Designing a minibinder against the acetyltransferase YpeA

The target was the acetyltransferase YpeA, or possibly one domain of it. The binding site combined the edge of a strand near its N-terminus, a nearby loop, and the face of a helix that ran from small alanines to long charged side chains.

Target sequence: MDDLRIRAAGPADLDAVLAFWKVAAEGVSISDDRDGVAGLVARDPGALLLAESAGGGLAGTVIAGFDGWRCHLYRLAVHPELRRRGVGTALLAAAEERFVRLGGRRADAMVLDRNTAAHPAWRAAGYAPERQWSRWVRPLAP

Starting binder, 82 residues: MSEKQLEKLREVKEIIKRYGRAEFYNPATGVRIVFDLTPEDVDFEKAIIRDRSGAKLYISPDGKIRLNPELPKPIRLLEVVK

Predicted structure:
Amino acid sequence: MDDLRIRAAGPADLDAVLAFWKVAAEGVSISDDRDGVAGLVARDPGALLLAESAGGGLAGTVIAGFDGWRCHLYRLAVHPELRRRGVGTALLAAAEERFVRLGGRRADAMVLDRNTAAHPAWRAAGYAPERQWSRWVRPLAP
Amino acid sequence: MSEKQLEKLREVKEIIKRYGRAEFYNPATGVRIVFDLTPEDVDFEKAIIRDRSGAKLYISPDGKIRLNPELPKPIRLLEVVK
């Protein structure tokens, strides 16, 4: 925590972030598209947050996405060797602070039902499932 | 605008002019964040710092920096780094 810094990703960070997600991210990875992430960073320069250790290595990521109305978390990932050291908590706090600064009032995340190990951590962070809704999906491109 | 607001805005603007960024610490959450900013992101009329995404920090009349005017706890401008 005391040597951890959080900053926004720029275009020069994209290769490192994509490589990091191959090691650290679990679950759905359908949007590990370099052009898509480059578009995110260009459109919303503060959305992709990076946690860096004192040695400069990437410890974790989170996307604090704000669509102008709703606040969405994506790609909350922590380096496997650095888990349980508060990195995820720090990233989540930074994302929520960003949402507050943008005028956001509620944040959501997609948490895999089968990832039962993650549910207590999300509840401890103040998140709860909303089971009255389901996500309906349509591909827009081949 | 209070003298304390002006002093804080000038302080932050000078750090941004020199380093192209400013670092802040929120003692309520323990989070330290670096923002890449330009001197034009400091709005003296409104006493805010607004980045390209529209995210704001507020300088209150007591010279303290806040995430939101309705939140009581300030954040701290940290010592300049690199």

The binder's second strand paired with the target's backbone at Ile6, while other binder residues covered the target helix from Ala90 to Leu102. All structures and binding changes described here were computed predictions, not laboratory measurements. Each mutant was made from the best design so far, the incumbent, and compared with it.

The first mutant combined Phe35Ala and Lys56Tyr. Phe35, in the binder's second strand, had rested against target Arg101, and Lys56, in the fourth, had shared a backbone hydrogen bond with the same arginine. Predicted affinity was greatly lowered, and the starting design remained the incumbent. No reliable bound arrangement emerged. Loss of the ring against Arg101 was a plausible cause, though the two substitutions could not be separated.

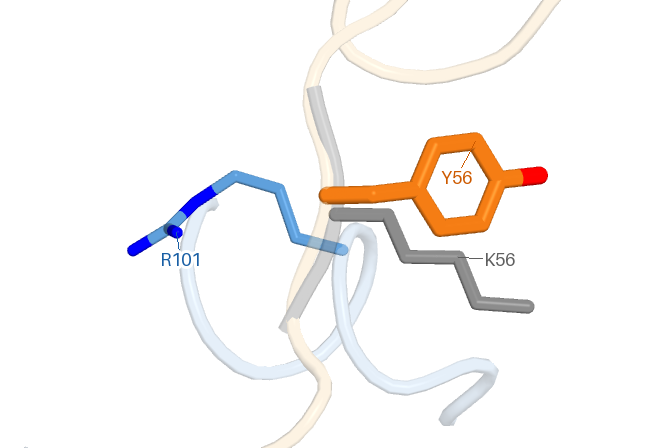
Lys56Tyr beside target Arg101, with the old side chain gray, the new one orange and the target blue. Each close-up shows one of several predicted models, with close polar atoms joined by dashes; the description keeps to bonds found in a majority of the models.

The binder was next altered by Arg32Tyr and Leu71Ala. Arg32, in the second strand, had lain against target Arg5 despite their like charges and had paired its backbone with target Ile6. Loop residue Leu71 had only grazed target Val100. The modelled grip was loosened, and the pair was dropped. The binder's placement was uncertain, and removing a likely charge repulsion had apparently not been enough to help.

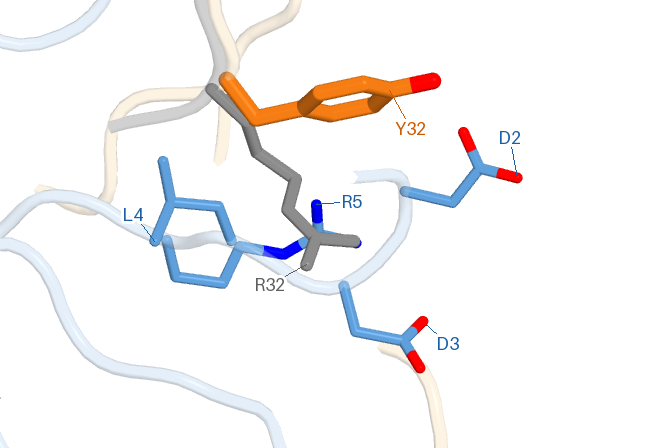
Arg32Tyr near target Asp2, Asp3, Leu4 and Arg5.

Glu23Tyr and Thr29Ile replaced a first-strand glutamate that formed a salt bridge with target Arg5 and a loop threonine that hydrogen-bonded to target Glu97. With both in place, the binder was predicted to bind far worse, and neither was kept. There was no dependable complex to inspect. Tyrosine lacks the charge and isoleucine the hydroxyl, so either lost interaction could have contributed.

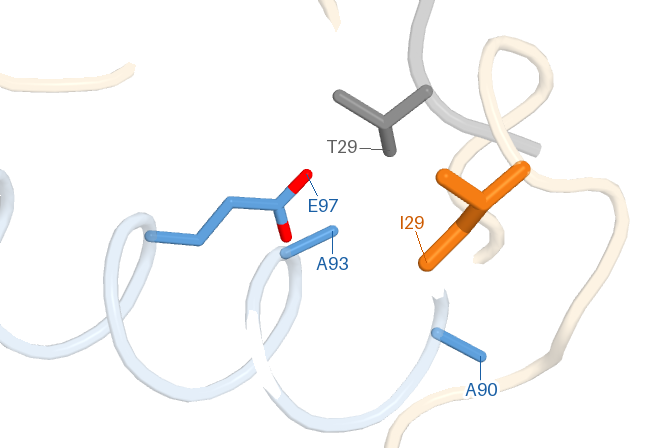
Thr29Ile near target Ala90, Ala93 and Glu97.

Arg32Gln changed the neighbor of target Arg5, and Ala55Gln changed a fourth-strand alanine that sat against target Arg101 and Leu102. The computed call was that binding went sharply down, so the incumbent stood. The new contacts could not be determined, but glutamine may have been too long for the space that alanine's methyl group had occupied.

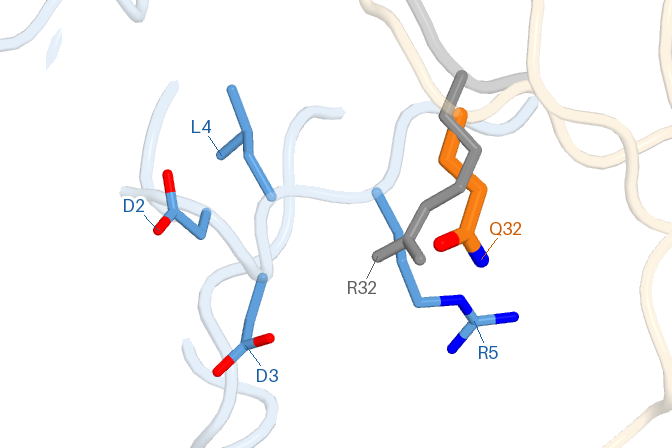
Arg32Gln alongside target residues Asp2 to Arg5.

Ile33Leu altered a second-strand residue touching target Ile6, and Lys82Arg altered the binder's C-terminus, which had no consistent target contact. Together they rendered the binder less potent in predicted binding and were discarded. The mutant could not be placed with confidence. Because only position 33 had engaged the target, the change in its branching seemed the likelier cause.

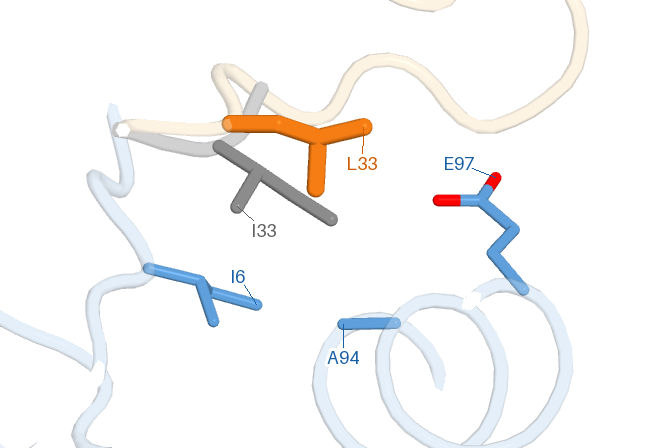
Ile33Leu among target Ile6, Ala94 and Glu97.

Another mutant carried Ile33Val, again at the contact with target Ile6, and Leu57Gly, at a fourth-strand residue that leaned on target Arg101. Relative to the incumbent, expected affinity was much lowered, and the mutant was set aside without yielding a trustworthy complex. Both substitutions removed nonpolar surface, and glycine may also have made the strand less stable.

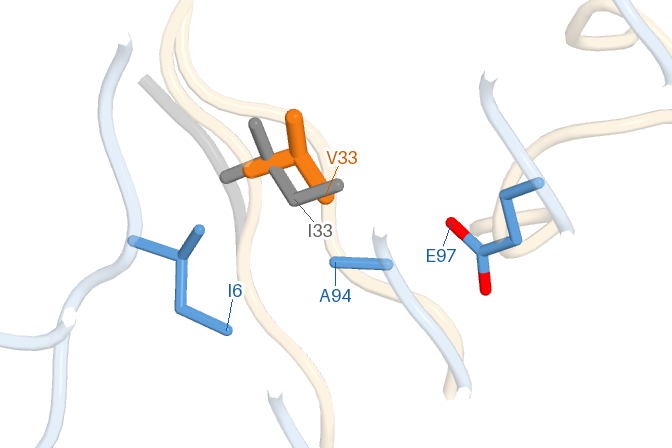
Ile33Val laid onto the earlier design's pose, with target Ile6, Ala94 and Glu97.

The binder was then altered by Leu71Ala alone, trimming the side chain that brushed target Val100. Its predicted grip stayed about as it was, and the incumbent was retained. Ala71 made no lasting target contact. Elsewhere, binder Val34 gained packing against target Arg5, and binder Asn26 lost its packing against target Glu97. The leucine appeared dispensable, which pointed to Arg32Tyr as the source of the earlier loss when the two were combined.

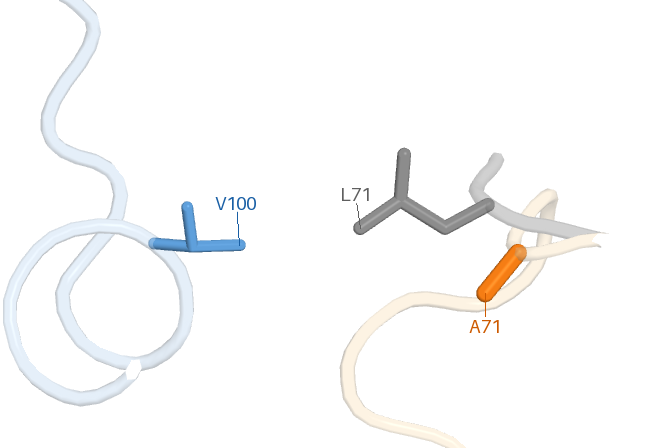
Leu71Ala near target Val100.

Leu67Trp enlarged a loop residue that lay against target Glu97 and Arg101. With it in place, the binder was expected to bind far worse, and the leucine was kept. No credible bound structure resulted. As the only substitution, the tryptophan accounted for the loss, perhaps because its rigid rings could not fit where leucine had met the helix.

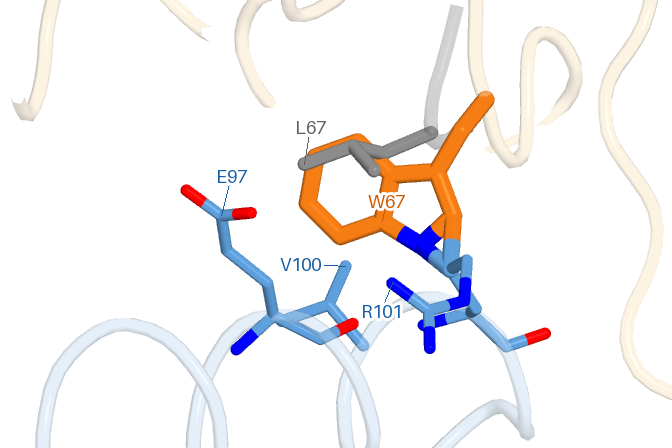
Leu67Trp beside target Glu97, Val100 and Arg101.

Val34Ala shortened a second-strand residue whose backbone bonded to target Ile6, while Ala55Asp put an acid at the contact with target Arg101 and Leu102. The prediction had binding steeply down, and both were rejected. The binding geometry was unresolved. Aspartate might have been costly to bury even near an arginine, and alanine suits a strand less well than valine does.

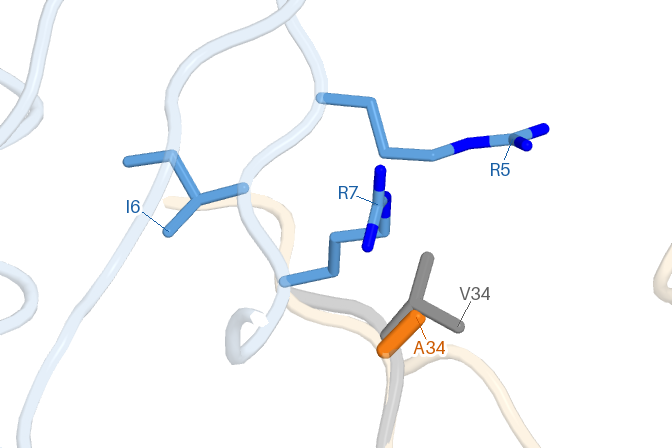
Val34Ala opposite target Arg5, Ile6 and Arg7.

Ala55Thr placed a branched side chain at that same contact with target Arg101 and Leu102. It came with Val81Ile, at a residue near the binder's C-terminus that scarcely reached target Arg5. The pair rendered predicted binding weaker and was not carried forward. The complex was too uncertain to read, but even threonine may have crowded position 55.

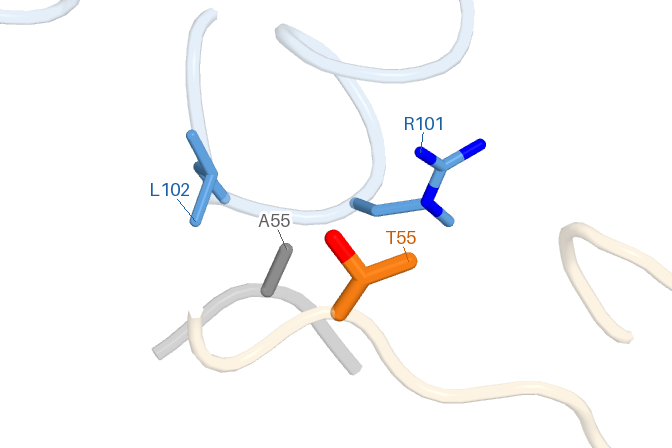
Ala55Thr beside target Arg101 and Leu102.

Next came Ser53Arg with Ala55Met. Loop residue Ser53 had hydrogen-bonded to target Arg98, close to where Ala55 met target Arg101 and Leu102. Computed affinity fell far below that of the incumbent, which stayed. Although no convincing pose was found, a new arginine could have been repelled by the target's arginines, and methionine could have been too bulky. Each replacement of Ala55 had accompanied a loss, though always with a second substitution.

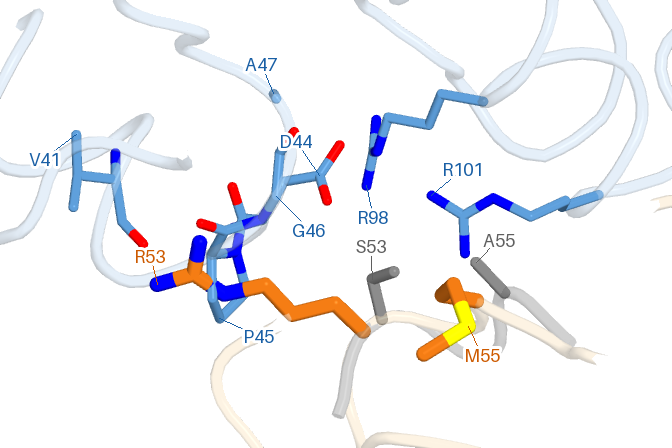
Ser53Arg and Ala55Met laid onto the earlier design's pose, near target Asp44, Pro45, Arg98 and Arg101.

The binder was altered by Glu23Ala and Arg52Tyr, affecting the salt bridge to target Arg5 and a loop contact with target Pro45. Its modelled grip was loosened, and the mutant was dropped. Its contacts remained unclear. Losing the acid opposite Arg5 again offered an explanation, although the loop substitution could have shared the cost.

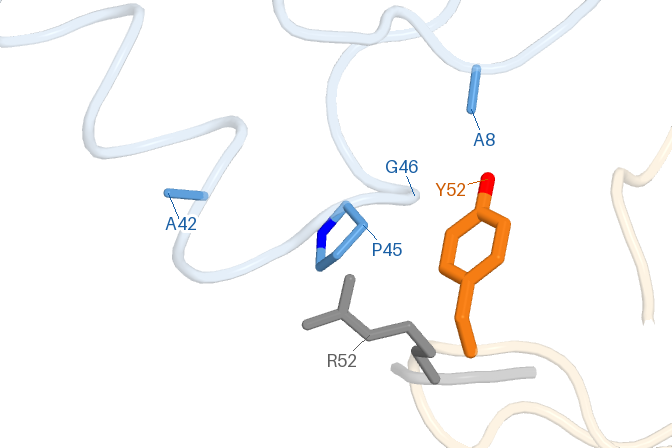
Arg52Tyr near target Ala8, Ala42, Pro45 and Gly46.

Glu23Tyr, at the salt bridge with target Arg5, was paired with Val31Ala. Val31, in the second strand, had covered target Ala90, Ala93 and Ala94. With these in place, predicted binding was far worse, and the starting design was still the incumbent. No reliable interface was modelled. Besides giving up the charge pair, the mutant probably left a gap over the target's alanines, which were too short to fill it.

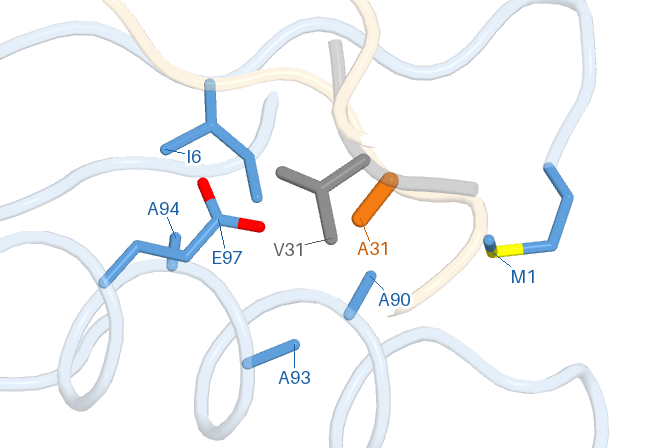
Val31Ala laid onto the earlier design's pose, near target Ile6, Ala90, Ala93 and Ala94.

Ala22Val changed a first-strand residue without a regular target contact, and Phe35Tyr added a hydroxyl to the ring resting on target Arg101. The computed call was that binding went up, and this mutant became the incumbent. Tyr35 kept the packing and added a hydrogen bond to Arg101, while Val22 still did not engage the target. The new bond was a plausible reason for the gain, but valine might also have steadied the binder's sheet.

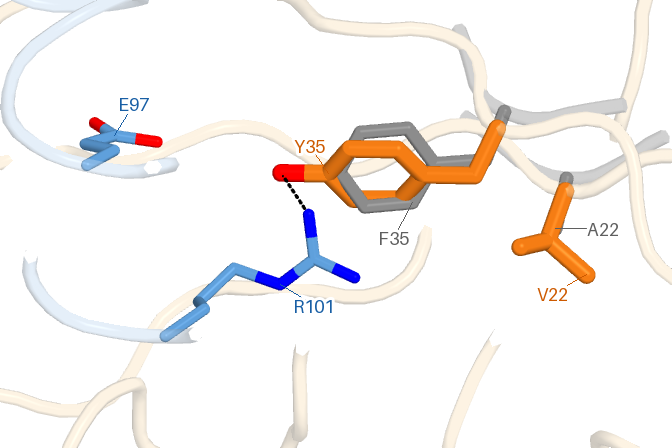
Phe35Tyr and Ala22Val, with target Glu97 and Arg101.

Val31Ile added one carbon to the side chain covering target Ala90, Ala93 and Ala94. It rendered the binder less potent in predicted binding, and valine was retained. Ile31 touched the same alanines, so the contacts did not explain the loss. Taken with the earlier mutant containing Val31Ala, the result suggested that valine was close to the preferred size.

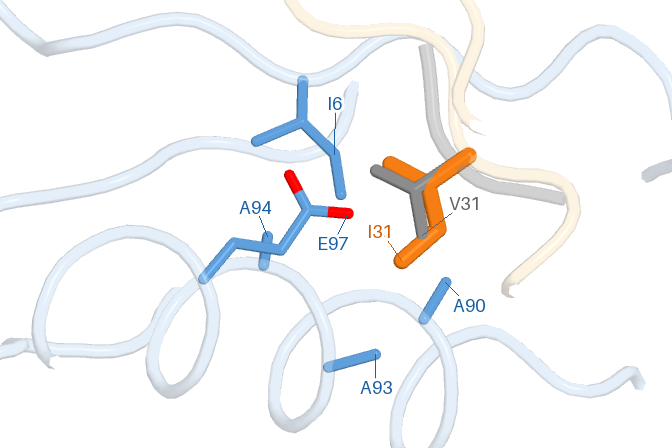
Val31Ile over target Ala90, Ala93 and Ala94, with Ile6 and Glu97 nearby.

The next substitution was Leu57Trp, at the fourth-strand leucine lying against target Arg101. Relative to the incumbent, predicted affinity was raised, and Trp57 was carried forward with Val22 and Tyr35. The tryptophan also lay against Arg101, and its broad aromatic face probably suited the arginine's flat, positively charged end. Binder Thr29 lost its hydrogen bond to target Glu97, which suggested that this bond was not essential.

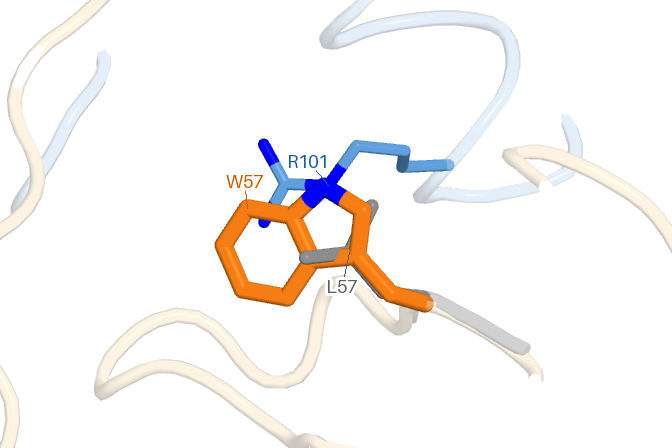
Leu57Trp beside target Arg101.

The binder was then altered by Ala47Gly and Leu71Glu. Ala47, in the third strand, had made no persistent target contact, and Leu71 had only skimmed target Val100. The predicted grip was tightened, and both substitutions joined the incumbent. Neither new residue held a contact with the target, but binder Asn68 now rested against Val100. A shift of that loop, or added negative charge near an arginine-rich site, might have helped. The contacts did not settle which substitution mattered.

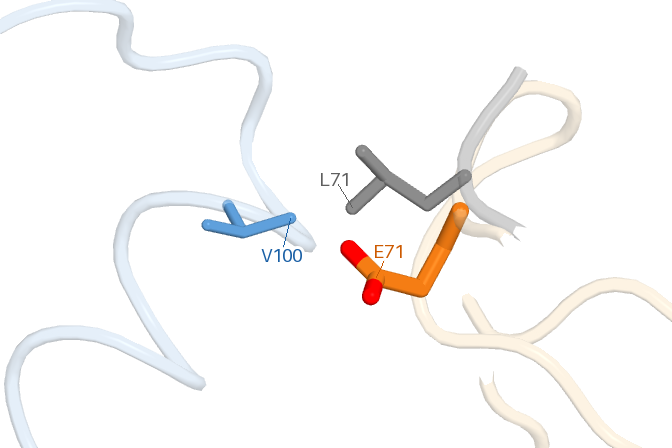
Leu71Glu near target Val100.

Ile33Leu was combined with Arg76Asn. In this incumbent Ile33 touched both Ile6 and Ala94 of the target, whereas loop residue Arg76 had no stable partner there. With the pair in place, the binder was predicted to bind far worse, and neither was adopted. Leu33 reached the same residues and Asn76 remained unengaged, leaving the loss unexplained by contacts. Leucine may have fitted less snugly, or the loop substitution may have affected the binder's fold.

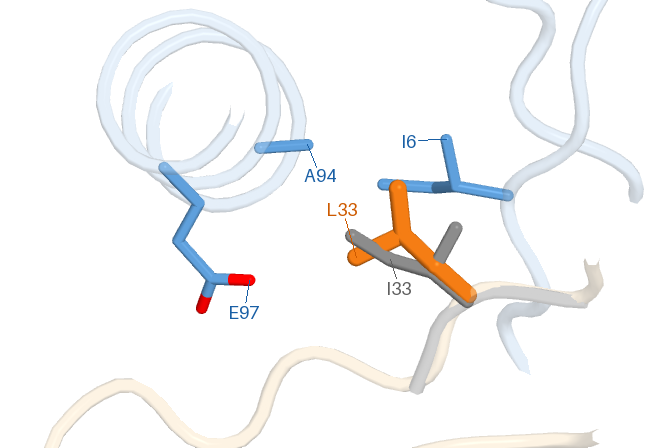
Ile33Leu, from the mutant with Arg76Asn, among target Ile6, Ala94 and Glu97.

Ile33Leu, at the contact with target Ile6 and Ala94, was also paired with Lys56Leu, at a residue that hydrogen-bonded to target Arg101 through its backbone. The prediction had binding far down, and the incumbent stood. Leu56 preserved the backbone bonding. Leu33 kept its contact with Ala94 but lost Ile6, and binder Asn68 came away from target Val100. Ile33Leu had now accompanied a loss with three different partners, which implicated it even though it was never tested alone.

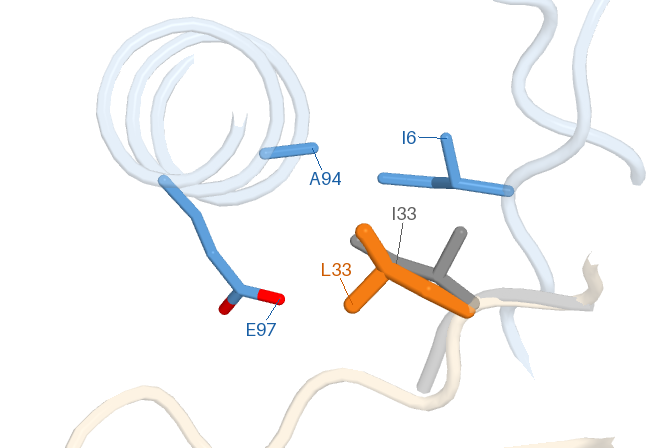
Ile33Leu, from the mutant with Lys56Leu, among target Ile6, Ala94 and Glu97.

The best design overall carried Ala22Val, Phe35Tyr, Ala47Gly, Leu57Trp and Leu71Glu. It was predicted to bind far better than the starting design, and its interface was modelled with confidence.

Final binder sequence: MSEKQLEKLREVKEIIKRYGRVEFYNPATGVRIVYDLTPEDVDFEKGIIRDRSGAKWYISPDGKIRLNPEEPKPIRLLEVVK

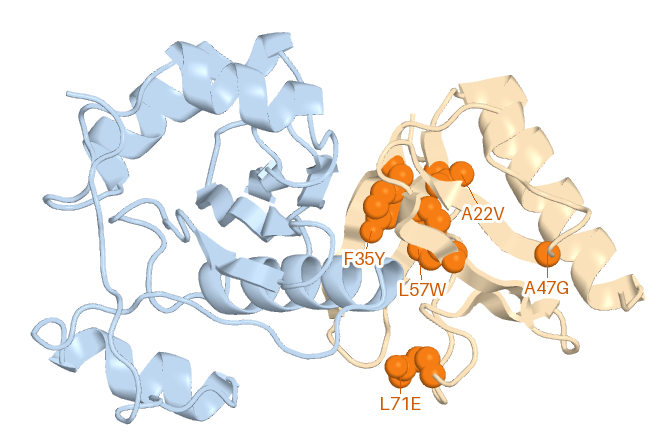
The final complex, with the target pale blue, the binder pale orange and the side chains that differ from the start as orange spheres.

The predictions favored a binder that held the target's strand edge and helix together. The backbones of binder residues 32 and 34 paired with target Ile6, with an acid at binder position 23 facing target Arg5. Beta-branched nonpolar side chains suited the adjoining surface: isoleucine at 33 between target Ile6 and Ala94, and valine at 31 over the alanine-rich part of the helix. Small polar residues, Asn26 and Ser53, supplied hydrogen bonds to target Glu97 and Arg98.

Much of the remaining interface centered on target Arg101. Around it the predictions favored a binder with alanine at 55, backbone hydrogen bonding from 56, tryptophan at 57 and leucine at 67, and the final model included a salt bridge from binder Asp51. Tyrosine at 35 arrived in a favorable pair, although its contact with Arg101 was not among those of the final model.

The clearest things to avoid were tryptophan at binder position 67 and isoleucine at 31, each of which lowered predicted binding alone. Paired substitutions argued, less directly, against leucine at 33, tyrosine at 32, anything larger than alanine at 55, removing the acid at 23, and cutting back the side chains at 31, 35 or 57.